Interviewer: How does a nanobody grip a surface where exposed strands mix greasy, polar and charged side chains? That is the problem posed by this cyclophilin-like domain-containing protein from Bacteroides.

The target sequence: MAEKQDIPMNQFQIVTDADYVYVEKGNSQGKITAEDLMEQMGLFRKTFTIPAGGQFELPFDSGLITVQNYSQNHDKSVAILYANGRGNVIVSAGTISFFSDVEDKICVINTGDKTKYIIKNRTAKDRAVKVTFIQ

The starting nanobody: QVQLVESGGGLVQPGGSLRLSCVASGFTSSDYQMNWFRQAPGKEREFVAGVIWEDNYPYYADSVKGRFTVSRDDAKNTVYLQMNSLKPEDTGVYYCKRLVIITAEDLWGQGTQVTVSS

This is the structural model for those sequences.
Amino acid sequence: MAEKQDIPMNQFQIVTDADYVYVEKGNSQGKITAEDLMEQMGLFRKTFTIPAGGQFELPFDSGLITVQNYSQNHDKSVAILYANGRGNVIVSAGTISFFSDVEDKICVINTGDKTKYIIKNRTAKDRAVKVTFIQ
Amino acid sequence: QVQLVESGGGLVQPGGSLRLSCVASGFTSSDYQMNWFRQAPGKEREFVAGVIWEDNYPYYADSVKGRFTVSRDDAKNTVYLQMNSLKPEDTGVYYCKRLVIITAEDLWGQGTQVTVSS
């Protein structure tokens, strides 16, 4: 008597959001958070507030970054970051500094060769930002 | 009504450890960040560490990275600050702060004194 049977994948519901993604590798089965899967694909997207004088570590030491400063005119900037703390600013914004720690700005800097970049709030107020990163 | 209550401060020798707690009550949203700030006498409040509640994503000031660990217990609505390898420079009143993402609305606790001294 077959009391229970696995549900075939073609009977799974198609969804538009999930906490986890099912994965298989060889004979192993598991799950990964949507955020961890994105990071393994070299993607990062997060909206958060950086406290005055605070900073966040970004998960990569190089790549393409966009930064939008919701708190200050929704300024948006784009840059290419190299692993050595240098790079190219593609779209500049007056409230955002790349590669230099500048007073009264949101700063994206690398403090050591091949270390991860940080985003630092050198302003006197909490600043809400959106960061998108492609490695 | 949202309230924040800090505890766990005290006197400790250099190199010692303390664990601070901040118990939050009266809110049901997870769209916020919980931060620790400190204020030494005669100085401005400075950011120490925090966590994005929904993701349990921690972040730290450079001066404490590697020595302090922030964590949360969702069931108890509590954020912790584990402070190791304490230095006299860590002396101050430690405040817990809730910060609503995007609007930057904040709520402060009353503070707990940490003193690192021989």
């Amino acid at each position: 008597m077959a009391e229970k049977q696995d549900i075939p994948m073609n009977q799974f519901q198609i969804v538009t959001d999930a906490d986890y993604v099912y994965v298989e590798k060889g004979n192993s089965q598991g799950k990964i958070t949507a955020e961890d899967l994105m990071e393994q694909m070299g993607l990062f997207r997060k909206t958060f507030t950086i406290p005055a004088g605070g900073q966040f570590e970004l998960p990569f030491d190089s790549g393409l970054i966009t930064v939008q400063n919701y708190s200050q005119n929704h300024d948006k900037s784009v840059a290419i970051l190299y692993a050595n703390g240098r790079g190219n600013v593609i779209v500049s914004a007056g409230t955002i500094s790349f590669f230099s720690d500048v007073e009264d700005k949101i700063c994206v800097i690398n403090t050591g060769d091949k270390t991860k970049y940080i985003i630092k709030n050198r302003t006197a107020k909490d600043r809400a930002v959106k960061v998108t990163f492609i490695q | 009504q949202v309230q924040l209550v800090e505890s766990g401060g005290g006197l400790v020798q250099p190199g010692g450890s303390l664990r601070l707690s901040c118990v939050a009550s009266g809110f049901t949203s997870s769209d916020y960040q919980m931060n620790w700030f400190r204020q030494a006498p005669g100085k401005e409040r400075e950011f120490v560490a925090g966590v994005i509640w929904e993701d349990n994503y921690p972040y730290y000031a450079d001066s404490v990275k590697g020595r302090f660990t922030v964590s949360r217990d969702d069931a108890k609505n509590t954020v912790y600050l584990q402070m190791n390898s304490l230095k006299p420079e860590d002396t101050g009143v430690y405040y817990c702060k809730r910060l609503v993402i995007i609007t930057a609305e904040d709520l402060w606790g009353q503070g707990t004194q940490v003193t690192v001294s021989s």

Designer: It has to cover nonpolar patches without stranding polar groups. None of these binders has been made or tested, so structures and outcomes alike are predictions. Numbering runs sequentially along each chain, not by an antibody scheme.

Interviewer: The first candidate changes the binder's CDR2 loop with Y59R, and CDR3 with L99E and V100L. What happens?

Designer: The predicted effect is negative. Neither it nor the start settles into a reliable pose, so contacts offer no explanation.

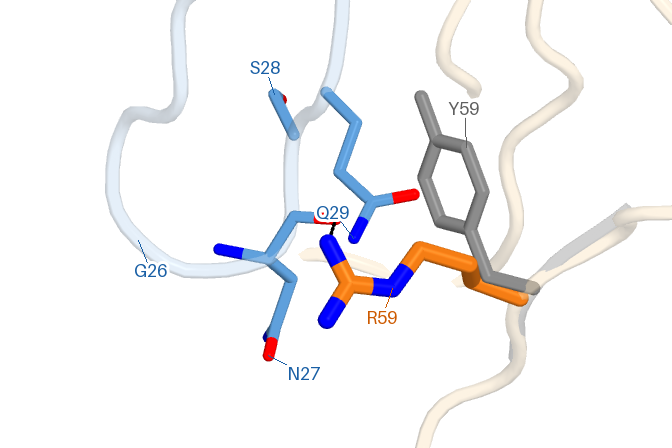
Y59R near target N27, S28 and Q29, with the old binder overlaid on the new pose; old side chains are gray, new ones orange and target residues blue. Throughout, dashed lines are the polar contacts of just the one model drawn; the text follows the consensus of the predictions, so the two can differ.

Interviewer: What about Y59W with I102K, in CDR3?

Designer: The pair is predicted to be neutral. A pose does emerge: W59 lies against target F56 and hydrogen-bonds to the backbone of target Q55, while K102 meets target T47 and Y70. Still, the start remains the best design so far.

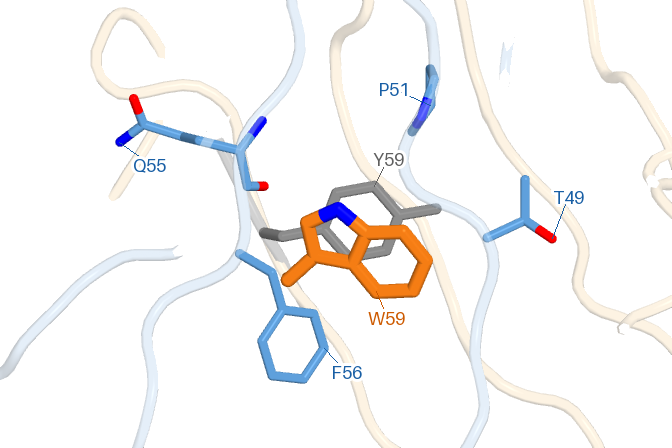
Y59W beside target P51, Q55 and F56.

Interviewer: And L99I, V100D and I102K, all in CDR3?

Designer: That candidate is less likely to bind, by the model. It has no dependable pose to interpret.

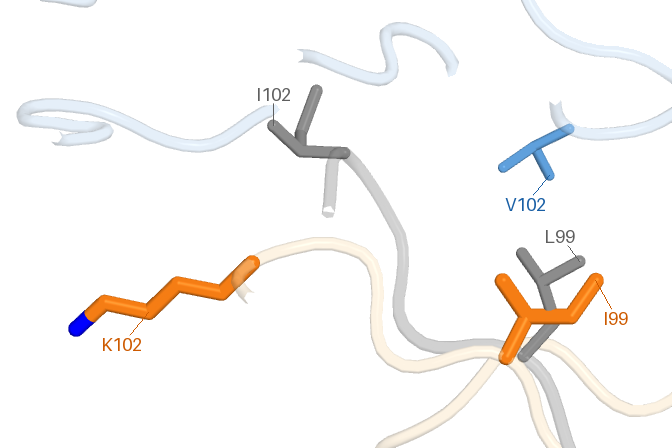
L99I and I102K with target V102, the old binder overlaid on the new pose.

Interviewer: Suppose CDR3 takes L99I, I101V and A104I.

Designer: The predicted effect is positive, and all three carry forward. A pose appears with I99 against target T49 and P51, V101 grazing target T47 and T49, and I104 making no lasting contact. Branched nonpolar side chains plausibly suit threonine methyls and a proline ring, but no single change can take the credit.

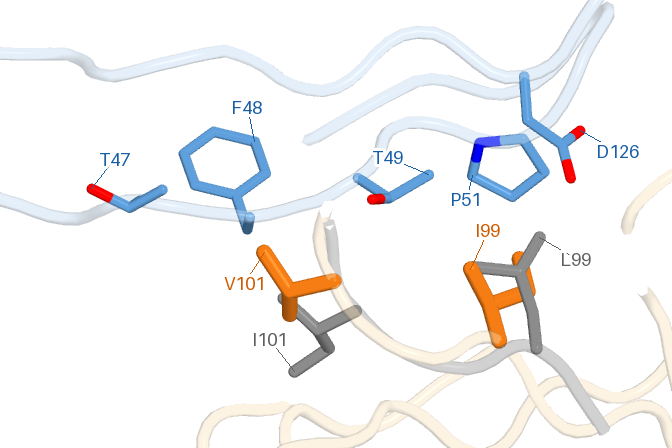
I101V and L99I near target T47, T49 and P51.

Interviewer: From there, Y57A in CDR2 with I102V?

Designer: They are predicted to destabilize the complex greatly. Binder Y57 had covered target F44, K46 and F56, whereas I102 only brushed target T49 and A128. The pose becomes uncertain, perhaps because alanine leaves that broad patch bare.

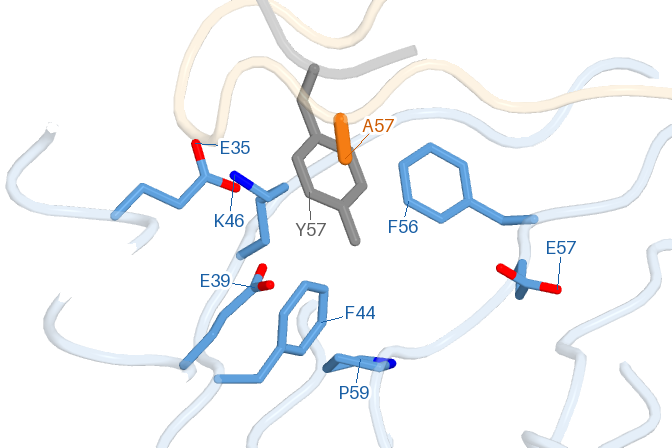
Y57A overlaid on the earlier pose, near target F44, K46 and F56.

Interviewer: How about Y57F with Y59D?

Designer: Strongly deleterious, in the prediction, with no trustworthy pose. Phenylalanine keeps the ring at binder 57, but aspartate puts charge where Y59 rested on target P51 and F56. The missing hydroxyl could also matter.

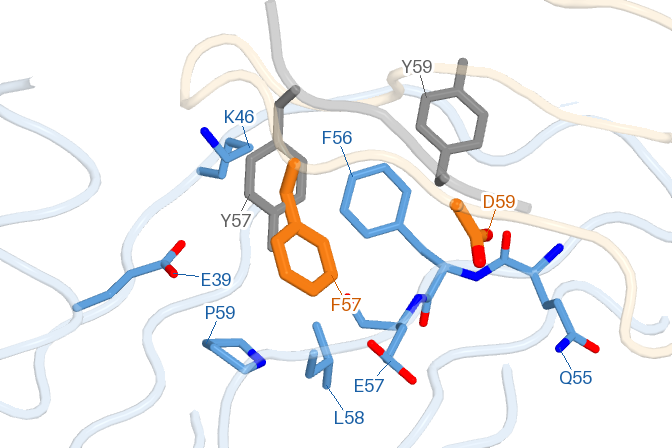
Y57F and Y59D overlaid on the earlier pose, near target E39, K46 and F56.

Interviewer: Y59H and I102N?

Designer: The model makes binding much less likely and finds no firm pose. Histidine may be too small and polar for target P51 and F56, though asparagine also replaces a lightly touching isoleucine.

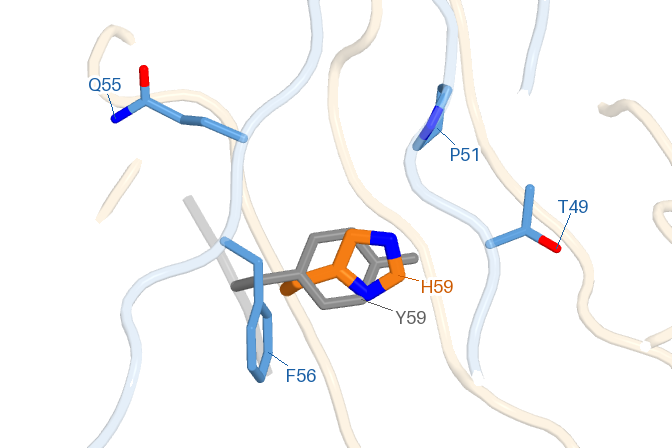
Y59H beside target P51, Q55 and F56.

Interviewer: What do I52L, Y57L and Y59E do to CDR2?

Designer: Their predicted effect is strongly negative. Binder I52 had sat against target K46, F48 and F56, so three residues touching F56 change at once. Losing two rings and adding a charge there may be why the pose is no longer clear.

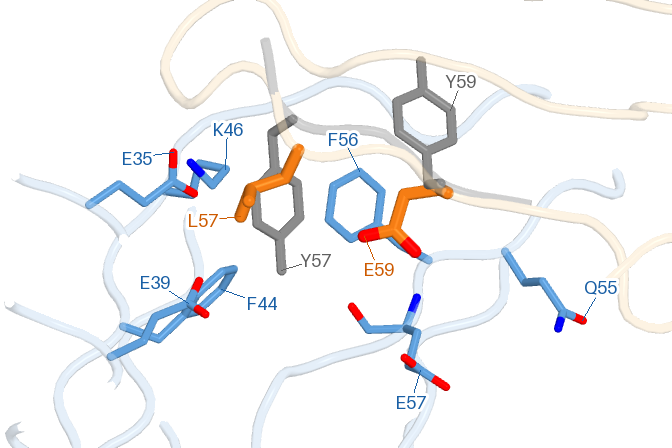
Y57L and Y59E overlaid on the earlier pose, near target F44, K46 and F56.

Interviewer: And D55E, in CDR2, with I99M?

Designer: These are predicted to destabilize the complex. Binder D55 had formed a salt bridge with target K46, close to the like charge of target E35, and I99 lay on target T49 and P51. Longer, more flexible replacements may fit poorly, but no reliable pose shows how.

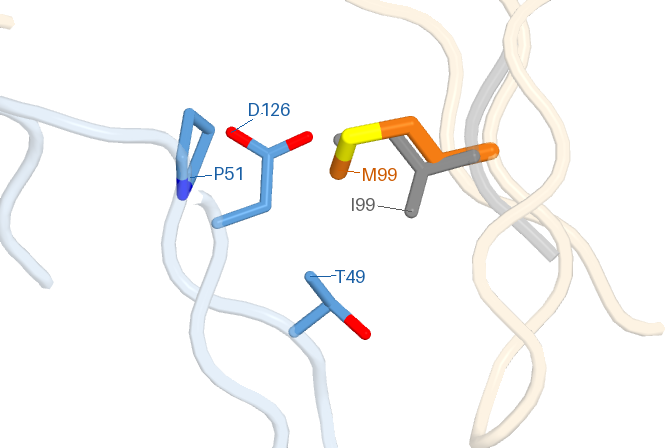
I99M near target T49, P51 and D126.

Interviewer: What if Y59W and I102K go into the best design so far?

Designer: Here they are predicted to be highly beneficial, and both stay. W59 keeps tyrosine's contacts with target P51 and F56 and adds target Q55. K102 trades isoleucine's faint contacts for target T47 and Y70.

Elsewhere, binder Y57 gains a hydrogen bond to target E39, and I104 reaches target T49 and R127. Binder F47 leaves target G54, and binder D62 loses its hydrogen bond to target Q55. This pair was predicted neutral on the start, so its value seems to depend on the earlier CDR3 changes.

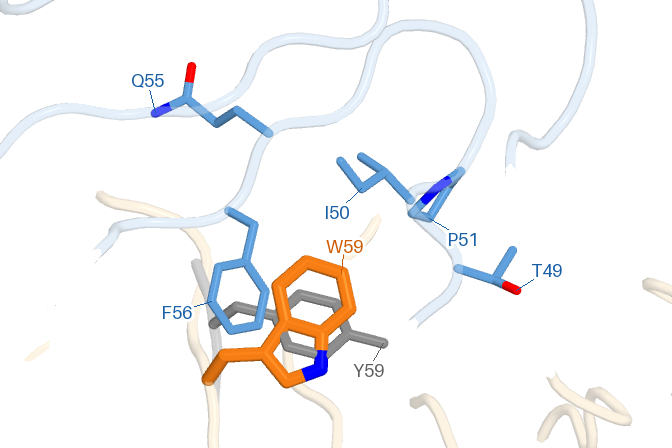
Y59W beside target I50, P51, Q55 and F56.

Interviewer: Next, Q33D in CDR1 with V100D?

Designer: They are predicted to stabilize the complex, and both are kept. Like glutamine, D33 touches target F48 and T49 and hydrogen-bonds to the T49 backbone, but it adds a second bond to that threonine. Binder 100 has no persistent contact either way, which suggests, without proving, that D33 matters more.

Binder W53 also gains a hydrogen bond to the target T47 backbone, and W59 reaches target I50. Binder V101 now packs on target T49, giving up its backbone hydrogen bond there and its contacts with target T47 and F48.

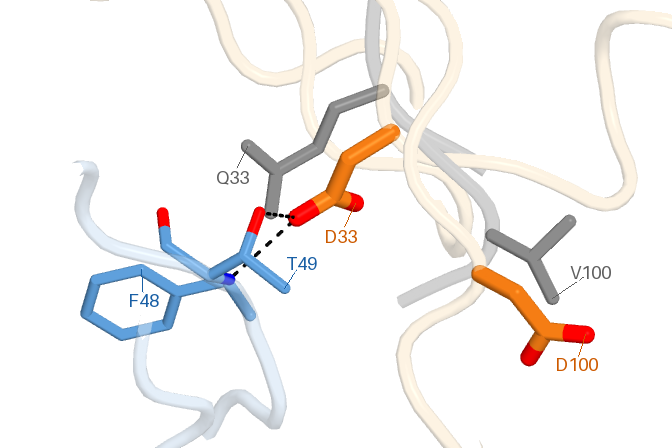
Q33D and V100D with target F48 and T49.

Interviewer: What about D55N with I104K?

Designer: Binding becomes far less likely, by the model, and the pose is unresolved. Asparagine cannot keep the salt bridge to target K46. I104 had nestled among target S71, D126, R127 and A128, where lysine might be repelled by the arginine.

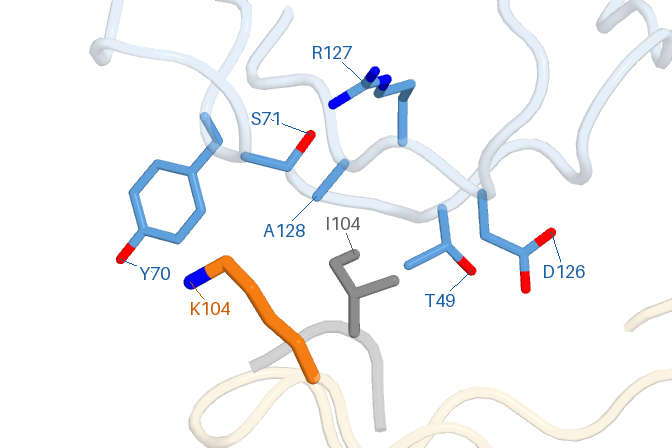
I104K overlaid on the earlier pose, near target S71, D126, R127 and A128.

Interviewer: W59Y, K102L and I104A?

Designer: The predicted effect is sharply negative, leaving no convincing pose. Binder K102 was by now only grazing target Y70, so I suspect the shrinking of W59, over target I50, P51 and F56, and of I104.

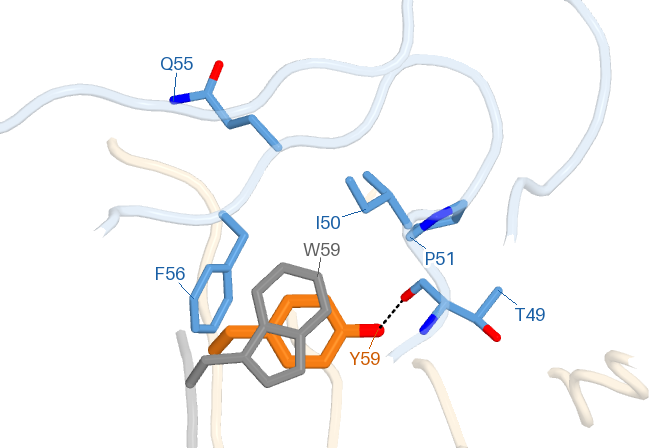
W59Y beside target I50, P51 and F56.

Interviewer: Y57N with I99L?

Designer: That is predicted to be severely deleterious, with no dependable pose. Asparagine probably cannot both cover target F44, K46 and F56 and reach target E39, as tyrosine did. Leucine also alters the shape that met target T49.

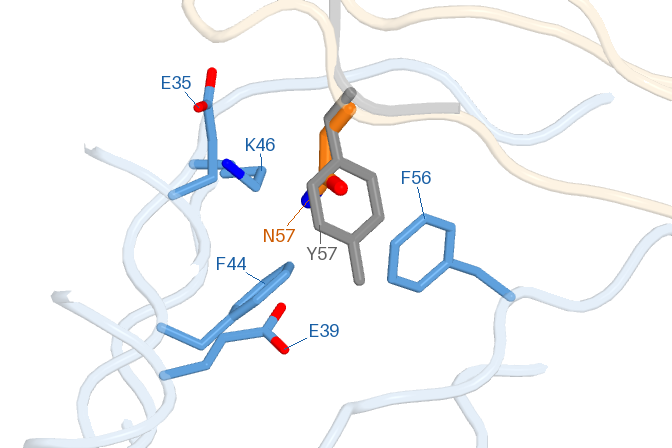
Y57N overlaid on the earlier pose, near target E39, F44, K46 and F56.

Interviewer: And D33N with D55Y?

Designer: They are predicted to destabilize the complex badly, and the pose is indeterminate. Two carboxylates go, one bonded to target T49 and one paired with target K46. Either loss could be responsible.

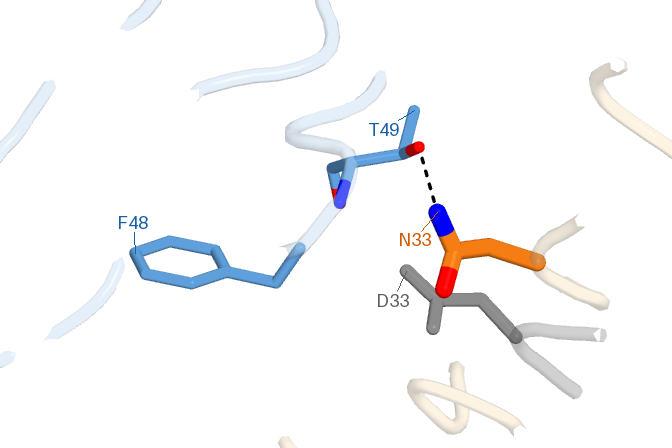
D33N beside target F48 and T49.

Interviewer: D33Q with I104A?

Designer: The model predicts a large negative effect, though a pose survives. Q33 keeps the bond to the target T49 backbone but loses the second bond and the contact with target F48. Of isoleucine's target partners, A104 retains only D126. Binder W53 loses its hydrogen bond, and V101 slips from target T49 back to T47 and F48. Both changes thin the interface, so they may share the blame.

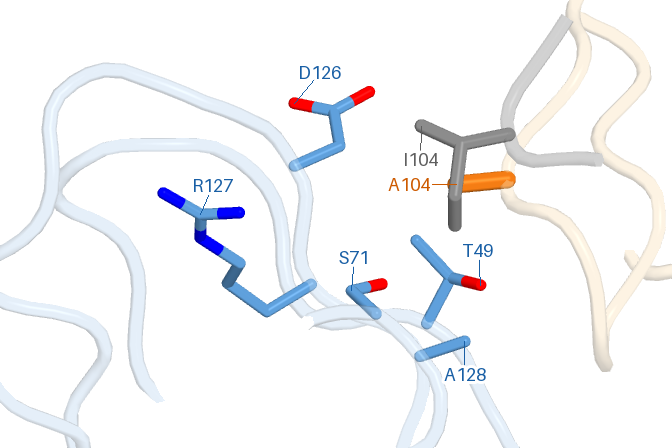
I104A near target S71, D126, R127 and A128.

Interviewer: Which design comes out best overall?

Designer: The one carrying Q33D, Y59W, L99I, V100D, I101V, I102K and A104I. It has a confidently modelled interface and is predicted to be far more likely to bind than the start.

Its sequence: QVQLVESGGGLVQPGGSLRLSCVASGFTSSDYDMNWFRQAPGKEREFVAGVIWEDNYPWYADSVKGRFTVSRDDAKNTVYLQMNSLKPEDTGVYYCKRIDVKTIEDLWGQGTQVTVSS

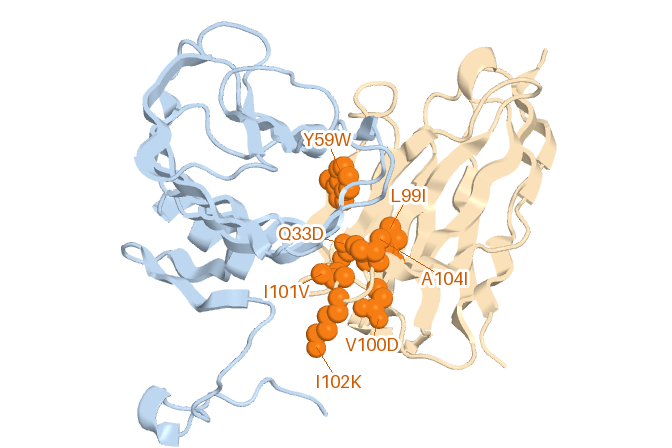
The final complex, with the target pale blue, the binder pale orange and side chains that differ from the start as orange spheres.

Interviewer: So what does this target want from a binder?

Designer: The predictions favor nonpolar cover around target F56: isoleucine at binder 52, tryptophan at 59, and tyrosine at 57, whose hydroxyl can reach target E39. They favor aspartate at binder 33 for target T49, and at 55 for target K46. In CDR3, they favor branched side chains at 99 and 101 against target T49, and isoleucine at 104 beside target R127.

The final model also has binder W53 and E54 bonded to the target T47 backbone, framework F37 and F47 on target P51, and binder K65 and K97 paired with target E57 and D126, respectively.

The predictions disfavor small or charged replacements for the CDR2 rings, substituting the aspartates at 33 and 55, and shrinking or charging I104. Since changes always came in groups, these are preferences of combinations rather than proven effects of single residues.